# Designing a minibinder against an Imm45 immunity protein

A tryptophan in a helix marks the site on this target, an Imm45 family immunity protein from Pseudomonas. Beside it lie an arginine and loops rich in hydrophobic residues. The 76-residue minibinder faces this surface with two helices.

Target sequence: MYEWKRLSDFDDLIARGVVIRSPSGGLYEEYVDIIVFDPLDRNRGMGGLIVSGQKAGMYLAIFPVESTEGRCLKKRWVIENWQRWFFPGVDVGDVYCARFPAPASLPKS

Starting binder: MNYEKLSLEQKKRFVLLESRELILRTFKSGDIAERLMEKVFKIYDDLEEKNASEEELKEGIKEIARLYKEFKKEDQ

Here is the predicted structure of the unmutated complex.
Amino acid sequence: MYEWKRLSDFDDLIARGVVIRSPSGGLYEEYVDIIVFDPLDRNRGMGGLIVSGQKAGMYLAIFPVESTEGRCLKKRWVIENWQRWFFPGVDVGDVYCARFPAPASLPKS
Amino acid sequence: MNYEKLSLEQKKRFVLLESRELILRTFKSGDIAERLMEKVFKIYDDLEEKNASEEELKEGIKEIARLYKEFKKEDQ
């Protein structure tokens, strides 16, 4: 089922395709969506790609290898490293995850 | 984005985010980039822990710029 859960309540391992929604800390849009992707490089962890707003299409980061277990982000690492690797000044209690983006549909006429 | 209109805390966050983006975009070696990022993270953490002033933030920006130039020489 497509639904938003708080990051704190989400799975311990965050798979590729998960969308993380965060406040931006007042710097950009009010909220920013990041999709977790696999850069397919064993020497690096998973990555975060911005998929909303003016910075859509830019990498947020390619996370260090310790962020990652079994090609998923470790939730604990994400929480502990939020200020450095995601959005400083944002309370992780205000961050949400969805298992995948909203399903695509044809534009309605 | 008008940097001068940002609060001091927003300026600190902006500096970290923009530095991370610049390093990601311009470095060839992931290993060198990660070493530089660790130093940038420590500068940011220090500025936050001491509740740095505008002047201390400016000094932090200068140090980040110095480190960037130094590490870019290694990134051949």
């Amino acid at each position: 089922m497509y639904e938003w859960k708080r990051l704190s309540d989400f799975d311990d391992l965050i798979a590729r395709g998960v969308v993380i929604r965060s406040p931006s800390g007042g710097l950009y849009e009010e909220y920013v969506d990041i999709i977790v992707f696999d850069p397919l490089d064993r020497n690096r962890g998973m990555g975060g790609l911005i998929v909303s707003g003016q910075k859509a299409g830019m990498y947020l980061a390619i996370f260090p290898v310790e962020s990652t277990e079994g090609r998923c982000l470790k939730k604990r690492w994400v929480i502990e490293n939020w200020q450095r690797w995601f959005f400083p000044g944002v309370d992780v209690g205000d961050v949400y995850c969805a298992r995948f983006p909203a399903p695509a549909s044809l534009p309605k006429s | 984005m008008n940097y001068e209109k940002l609060s001091l805390e927003q300026k600190k966050r902006f500096v970290l985010l923009e530095s991370r983006e610049l390093i990601l975009r311009t470095f060839k070696s992931g290993d060198i980039a990660e070493r530089l990022m660790e130093k940038v993270f420590k500068i940011y953490d220090d500025l936050e822990e001491k509740n740095a002033s505008e002047e201390e933030l400016k000094e932090g920006i200068k140090e980040i710029a110095r480190l960037y130039k130094e590490f870019k020489k290694e990134d051949q």

All structures and outcomes here are computed by a predictive model, and none is measured at the bench. Each round makes one mutation in the parent sequence, the best design so far.

## Round 1: R13E

Q: In the binder's first helix, Arg13 rests against target Pro88 and Gly89. What does reversing its charge do?

A: The mutation is expected to hurt and is dropped. The model cannot place this variant reliably, so no contacts explain the loss.

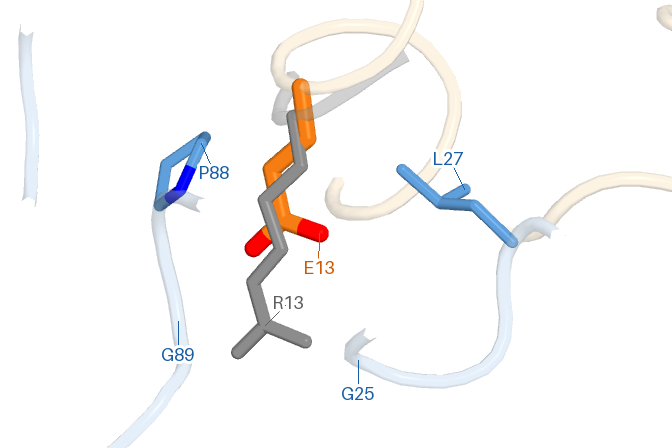
R13E, with the old side chain gray, the new one orange, and target residues including Pro88 and Gly89 blue. Here and below, any dashes link polar atoms that lie close in one sampled model; the description keeps to bonds found in a majority of the models.

## Round 2: L24F

Q: Further along that helix, Leu24 touches target Tyr59, Ala61 and Ile62. How does phenylalanine compare?

A: The variant is more likely to bind, by the model, and becomes the parent sequence. Phe24 trades Tyr59 for target Trp85, while binder Arg20 gains contact with target Leu60, Ala61 and Phe86. The larger ring probably fills this hydrophobic space better, outweighing a lost salt bridge between binder Glu21 and target Lys55.

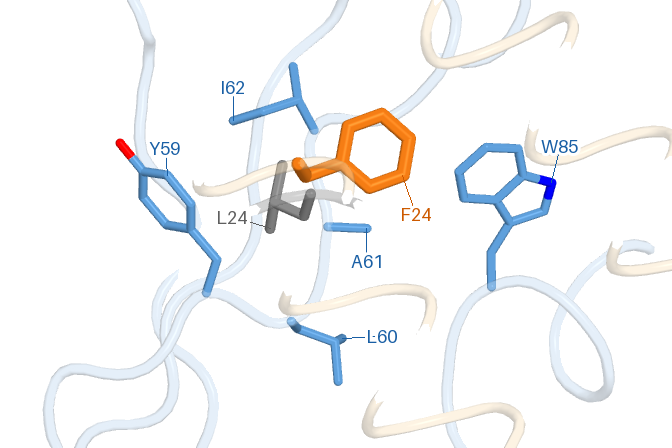
L24F beside target Tyr59, Ala61, Ile62 and Trp85.

## Round 3: Q10K

Q: Early in the first helix, Gln10 touches target Leu27 and hydrogen-bonds to the Gly26 backbone. What about lysine?

A: Lysine is expected to help and is kept. It lies against Gly26 without the hydrogen bond, while binder Arg13 gains one to the backbone of target Gly25. The benefit may come from this rearrangement along the loop.

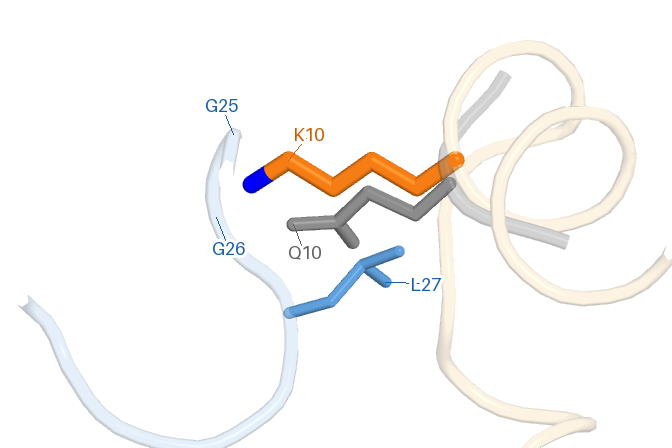
Q10K beside target Gly25, Gly26 and Leu27.

## Round 4: R20V

Q: The first helix's Arg20 hydrogen-bonds to the target backbone at Leu60, Arg84, Trp85 and Phe86. What happens with valine?

A: By the model, binding is far less likely, and Arg20 stays. No dependable arrangement of the complex emerges, plausibly because valine's short, nonpolar side chain cannot make those bonds.

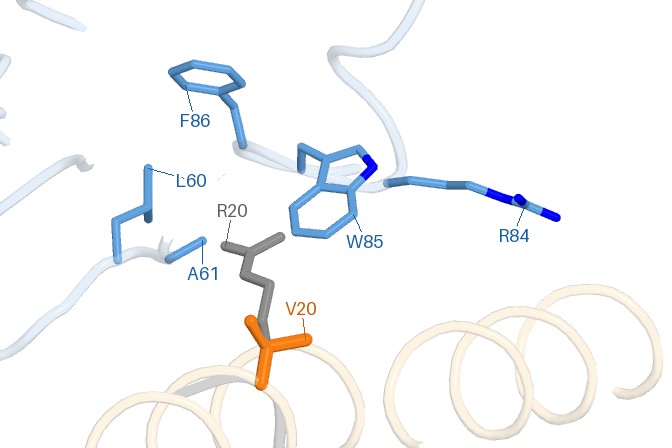
R20V laid onto the parent sequence's pose, near target Leu60, Arg84, Trp85 and Phe86.

## Round 5: F41L

Q: From the binder's second helix, Phe41 leans on target Arg84 and Trp85. How does leucine fare?

A: It is expected to hurt badly and is discarded. Leu41 touches the same residues, but binder Glu38 loses its salt bridge to Arg84, among other shifts. A flat ring probably covers the arginine and tryptophan better than a branched chain.

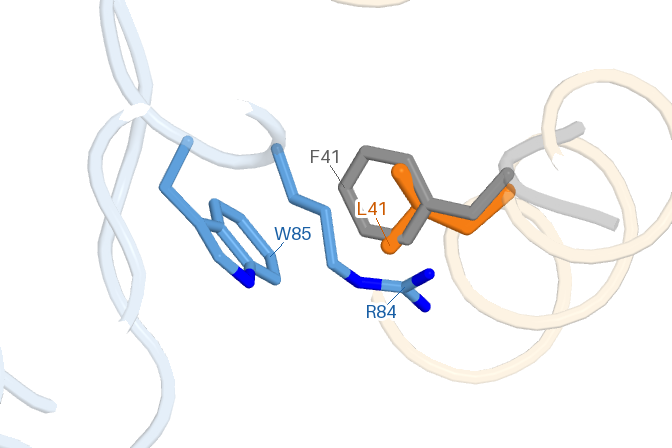
F41L against target Arg84 and Trp85.

## Round 6: L17Y

Q: Leu17, in the binder's first helix, nestles against target Tyr28 and Phe87. What if it becomes tyrosine?

A: The model makes this variant much less likely to bind, so leucine remains. Tyr17 keeps both partners, but binder Arg13 loses its packing against target Pro88, as does Arg20 against Leu60. The bulkier, more polar ring may disturb the surrounding fit.

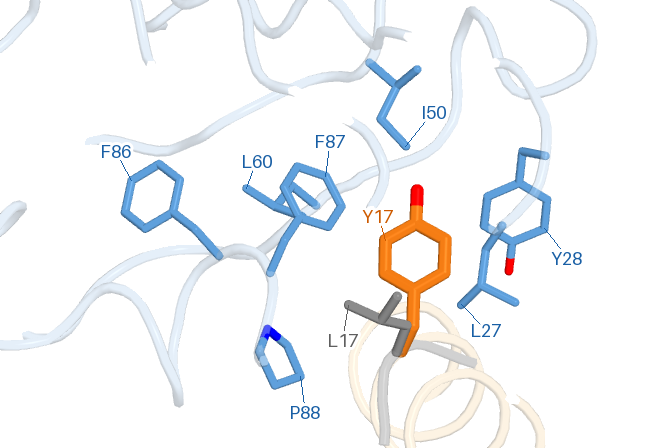
L17Y among target Tyr28, Leu60, Phe87 and Pro88.

## Round 7: L17K

Q: And if lysine takes Leu17's place against target Tyr28 and Phe87?

A: This too is expected to hurt greatly and is set aside. Lys17 leaves Tyr28, touches target Phe87 and Pro88, and hydrogen-bonds to the Ser24 backbone. That bond probably cannot repay the cost of putting a charge in a hydrophobic spot.

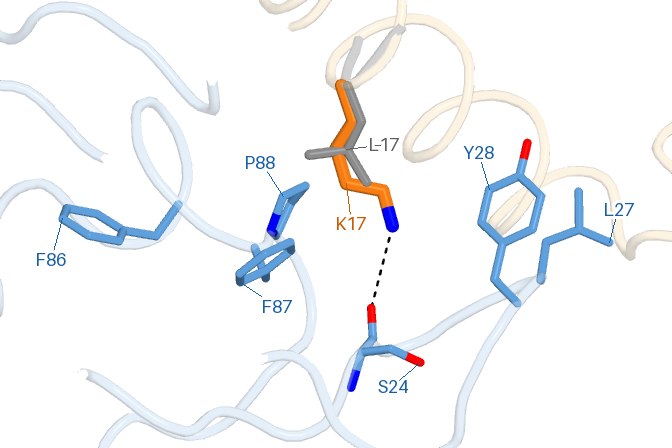
L17K near target Ser24, Tyr28, Phe87 and Pro88.

## Round 8: R20F

Q: Besides bonding to the backbone, binder Arg20 lies against target Leu60, Ala61, Trp85 and Phe86. How does phenylalanine do there?

A: Binding becomes far less likely, by the model, and the parent sequence stands. The binder's placement is uncertain, suggesting that bulk cannot substitute for arginine's hydrogen bonds.

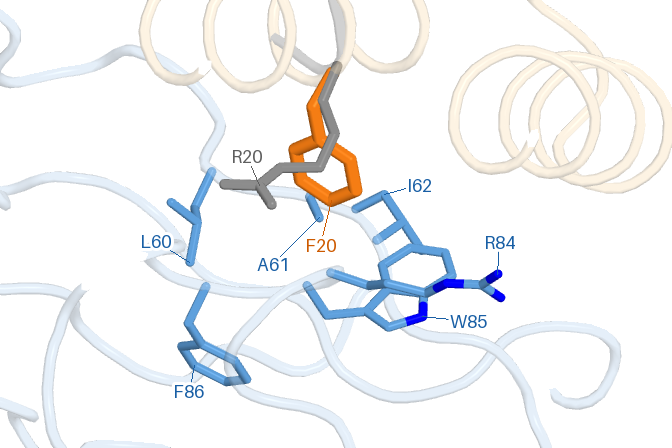
R20F laid onto the parent sequence's pose, near target Leu60, Ala61, Trp85 and Phe86.

## Round 9: E21Q

Q: Glu21, in the first helix, touches target Met58. What comes of neutralizing it to glutamine?

A: The predicted chance of binding is about the same, and the mutation is not kept. Gln21 only grazes Met58 and nearby target residues. Removing the charge while staying polar seems to offer this largely hydrophobic patch little.

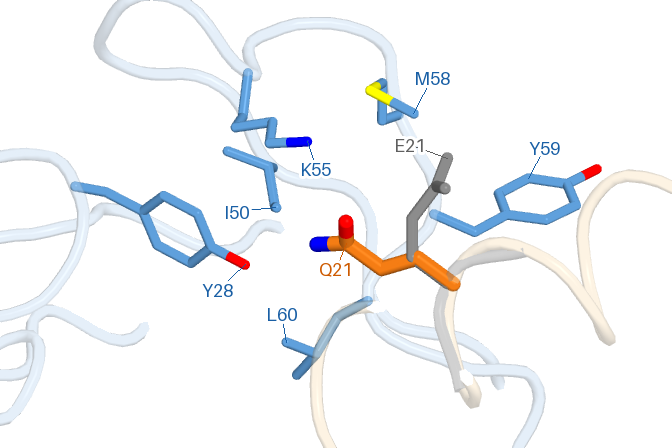
E21Q near target Tyr28, Lys55, Met58 and Leu60.

## Round 10: E18P

Q: Binder Glu18 hydrogen-bonds to target Tyr28 and forms a salt bridge with Lys55. What does proline do at this first-helix position?

A: Proline is expected to hurt severely and is rejected. The model finds no trustworthy placement. Proline can make neither polar interaction and may also distort the helix, effects this round cannot separate.

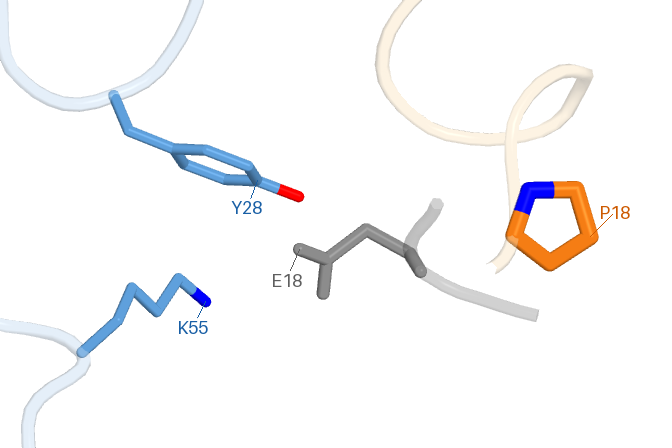
E18P laid onto the parent sequence's pose, beside target Tyr28 and Lys55.

## Round 11: E21I

Q: What if binder Glu21, next to target Met58, becomes isoleucine?

A: The design is more likely to bind, by the model, and Ile21 is carried forward. It still touches Met58, and a few contacts elsewhere disappear. Since glutamine made little difference, the gain probably reflects a hydrophobic match to methionine more than the loss of charge.

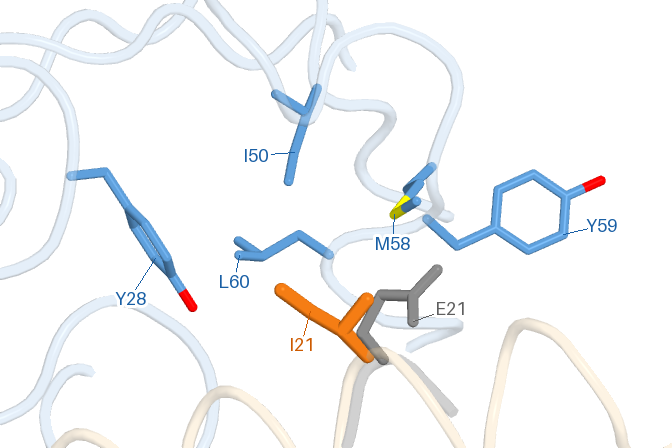
E21I near target Tyr28, Ile50, Met58 and Leu60.

## Round 12: R20K

Q: Binder Arg20 still bonds to the backbone of target Leu60, Arg84, Trp85 and Phe86. How does lysine, also positive, compare?

A: The swap is expected to hurt, so arginine stays. Lys20 loses the hydrogen bond to Leu60 but keeps the others. Its single amino group apparently cannot bridge both stretches of backbone as arginine's broad tip does.

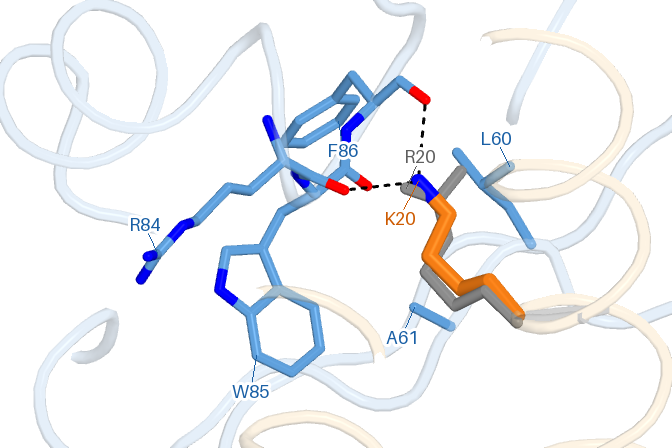
R20K among target Leu60, Arg84, Trp85 and Phe86.

## Round 13: R25N

Q: Arg25, late in the binder's first helix, rests on target Met58. What follows from shortening it to asparagine?

A: This mutation is expected to help and joins the parent sequence. Asn25 keeps Met58, reaches target Tyr59 and hydrogen-bonds to its backbone. The short amide seems well sized for that loop.

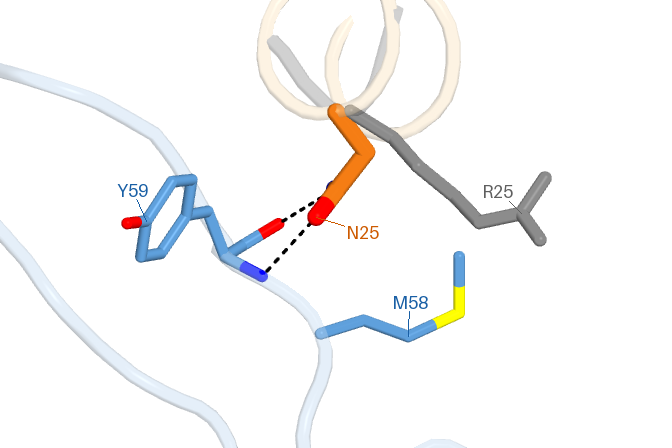
R25N beside target Met58 and Tyr59.

## Round 14: R20T

Q: What about small, polar threonine where binder Arg20 links target Leu60 with Arg84, Trp85 and Phe86?

A: By the model, the variant is less likely to bind, and it is dropped. Thr20 merely brushes target Leu60 and Ala61, presumably too short for the backbone bonds. New contacts from binder Ile21 to Leu60 and binder Met37 to Trp85 do not make up the loss.

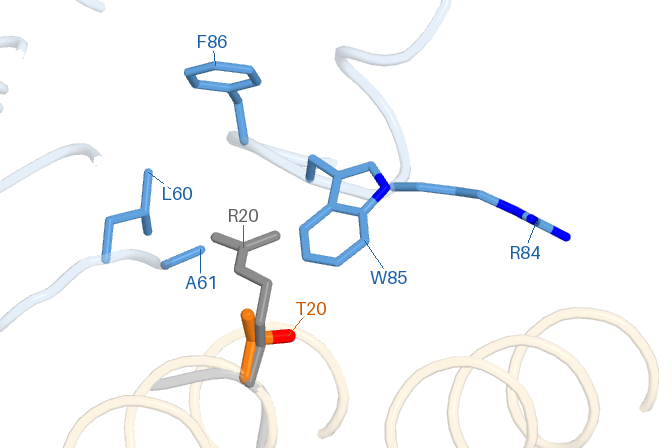
R20T near target Leu60, Ala61 and Trp85.

## Round 15: R13M

Q: Binder Arg13 lies along target Pro88 and Gly89. What does uncharged methionine change?

A: It is expected neither to help nor to hurt, and Arg13 remains. Met13 touches the same pair, suggesting that this contact needs no positive charge.

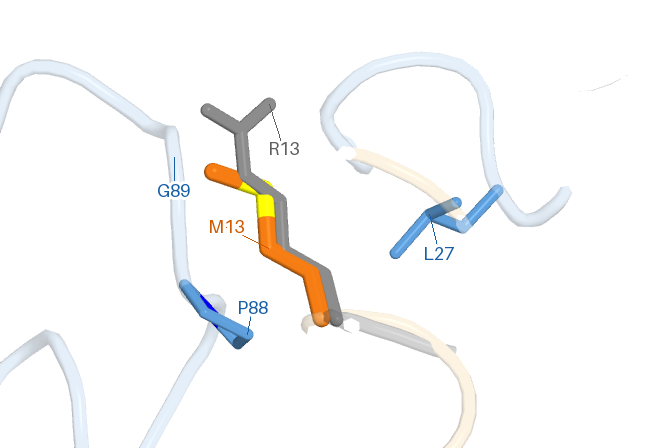
R13M beside target Leu27, Pro88 and Gly89.

## Round 16: R13E

Q: With Arg13 still against target Pro88 and Gly89, how does glutamate fare in the current parent sequence?

A: This time binding is about as likely as before, by the model, and the mutation is not adopted. Glu13 retains Pro88, while binder Lys10 gains a hydrogen bond to the target Gly25 backbone. The mutations kept since round 1 may make the interface more tolerant here.

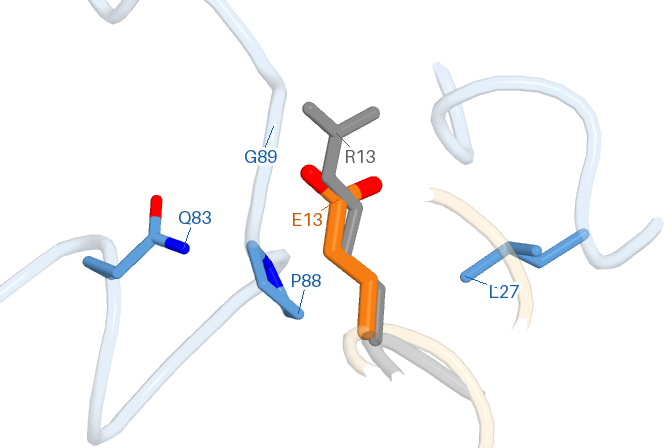
R13E near target Gln83, Pro88 and Gly89.

## Round 17: K10E

Q: Binder Lys10 now touches target Leu27. What does the opposite charge do?

A: The predicted likelihood of binding hardly moves, so Lys10 stays. Glu10 only skims target Gly25 and Leu27, which argues against positive charge alone explaining lysine's earlier benefit.

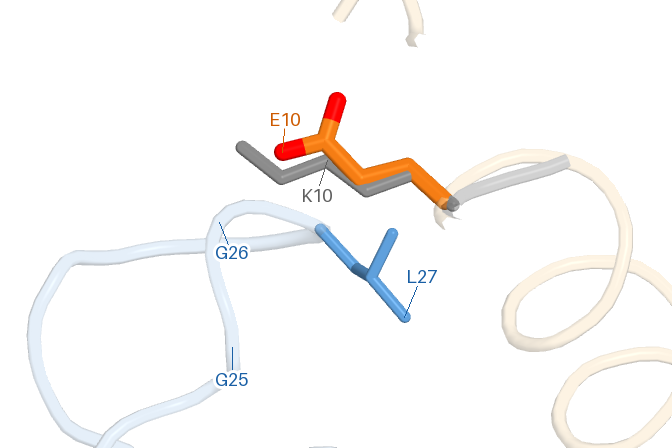
K10E beside target Gly25, Gly26 and Leu27.

## What this target wants from a binder

The best design combines Q10K, E21I, L24F and R25N. By the model, it is far more likely to bind than the start, and its interface is predicted with confidence.

Final binder: MNYEKLSLEKKKRFVLLESRILIFNTFKSGDIAERLMEKVFKIYDDLEEKNASEEELKEGIKEIARLYKEFKKEDQ

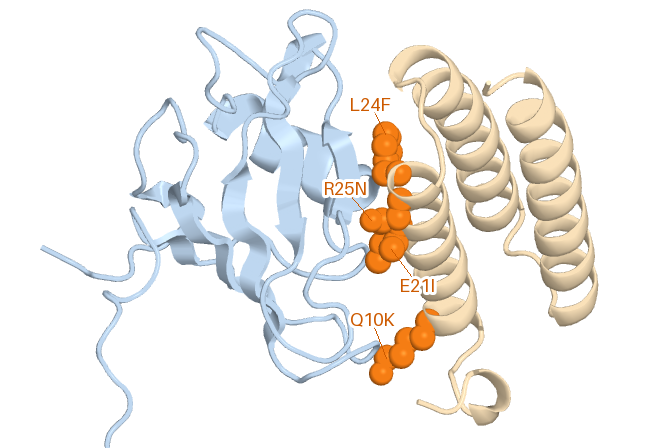
The final complex, with the target pale blue, the binder pale orange and the side chains that differ from the start as orange spheres.

The predictions favor arginine at binder position 20, joining the backbone of target Leu60 to that of Arg84, Trp85 and Phe86. Around it they favor closely fitted hydrophobic side chains: Leu17 against target Tyr28 and Phe87, Ile21 against Met58, and Phe24 and Phe41 against Trp85. Polar support comes from binder Glu18, paired with target Tyr28 and Lys55, and from binder Asn25, bonded to the Tyr59 backbone.

They disfavor replacing Arg20, even with lysine, as well as tyrosine or lysine at position 17, proline at 18 and leucine at 41. Binder positions 10 and 13 appear to accept either charge once the rest of the interface is in place.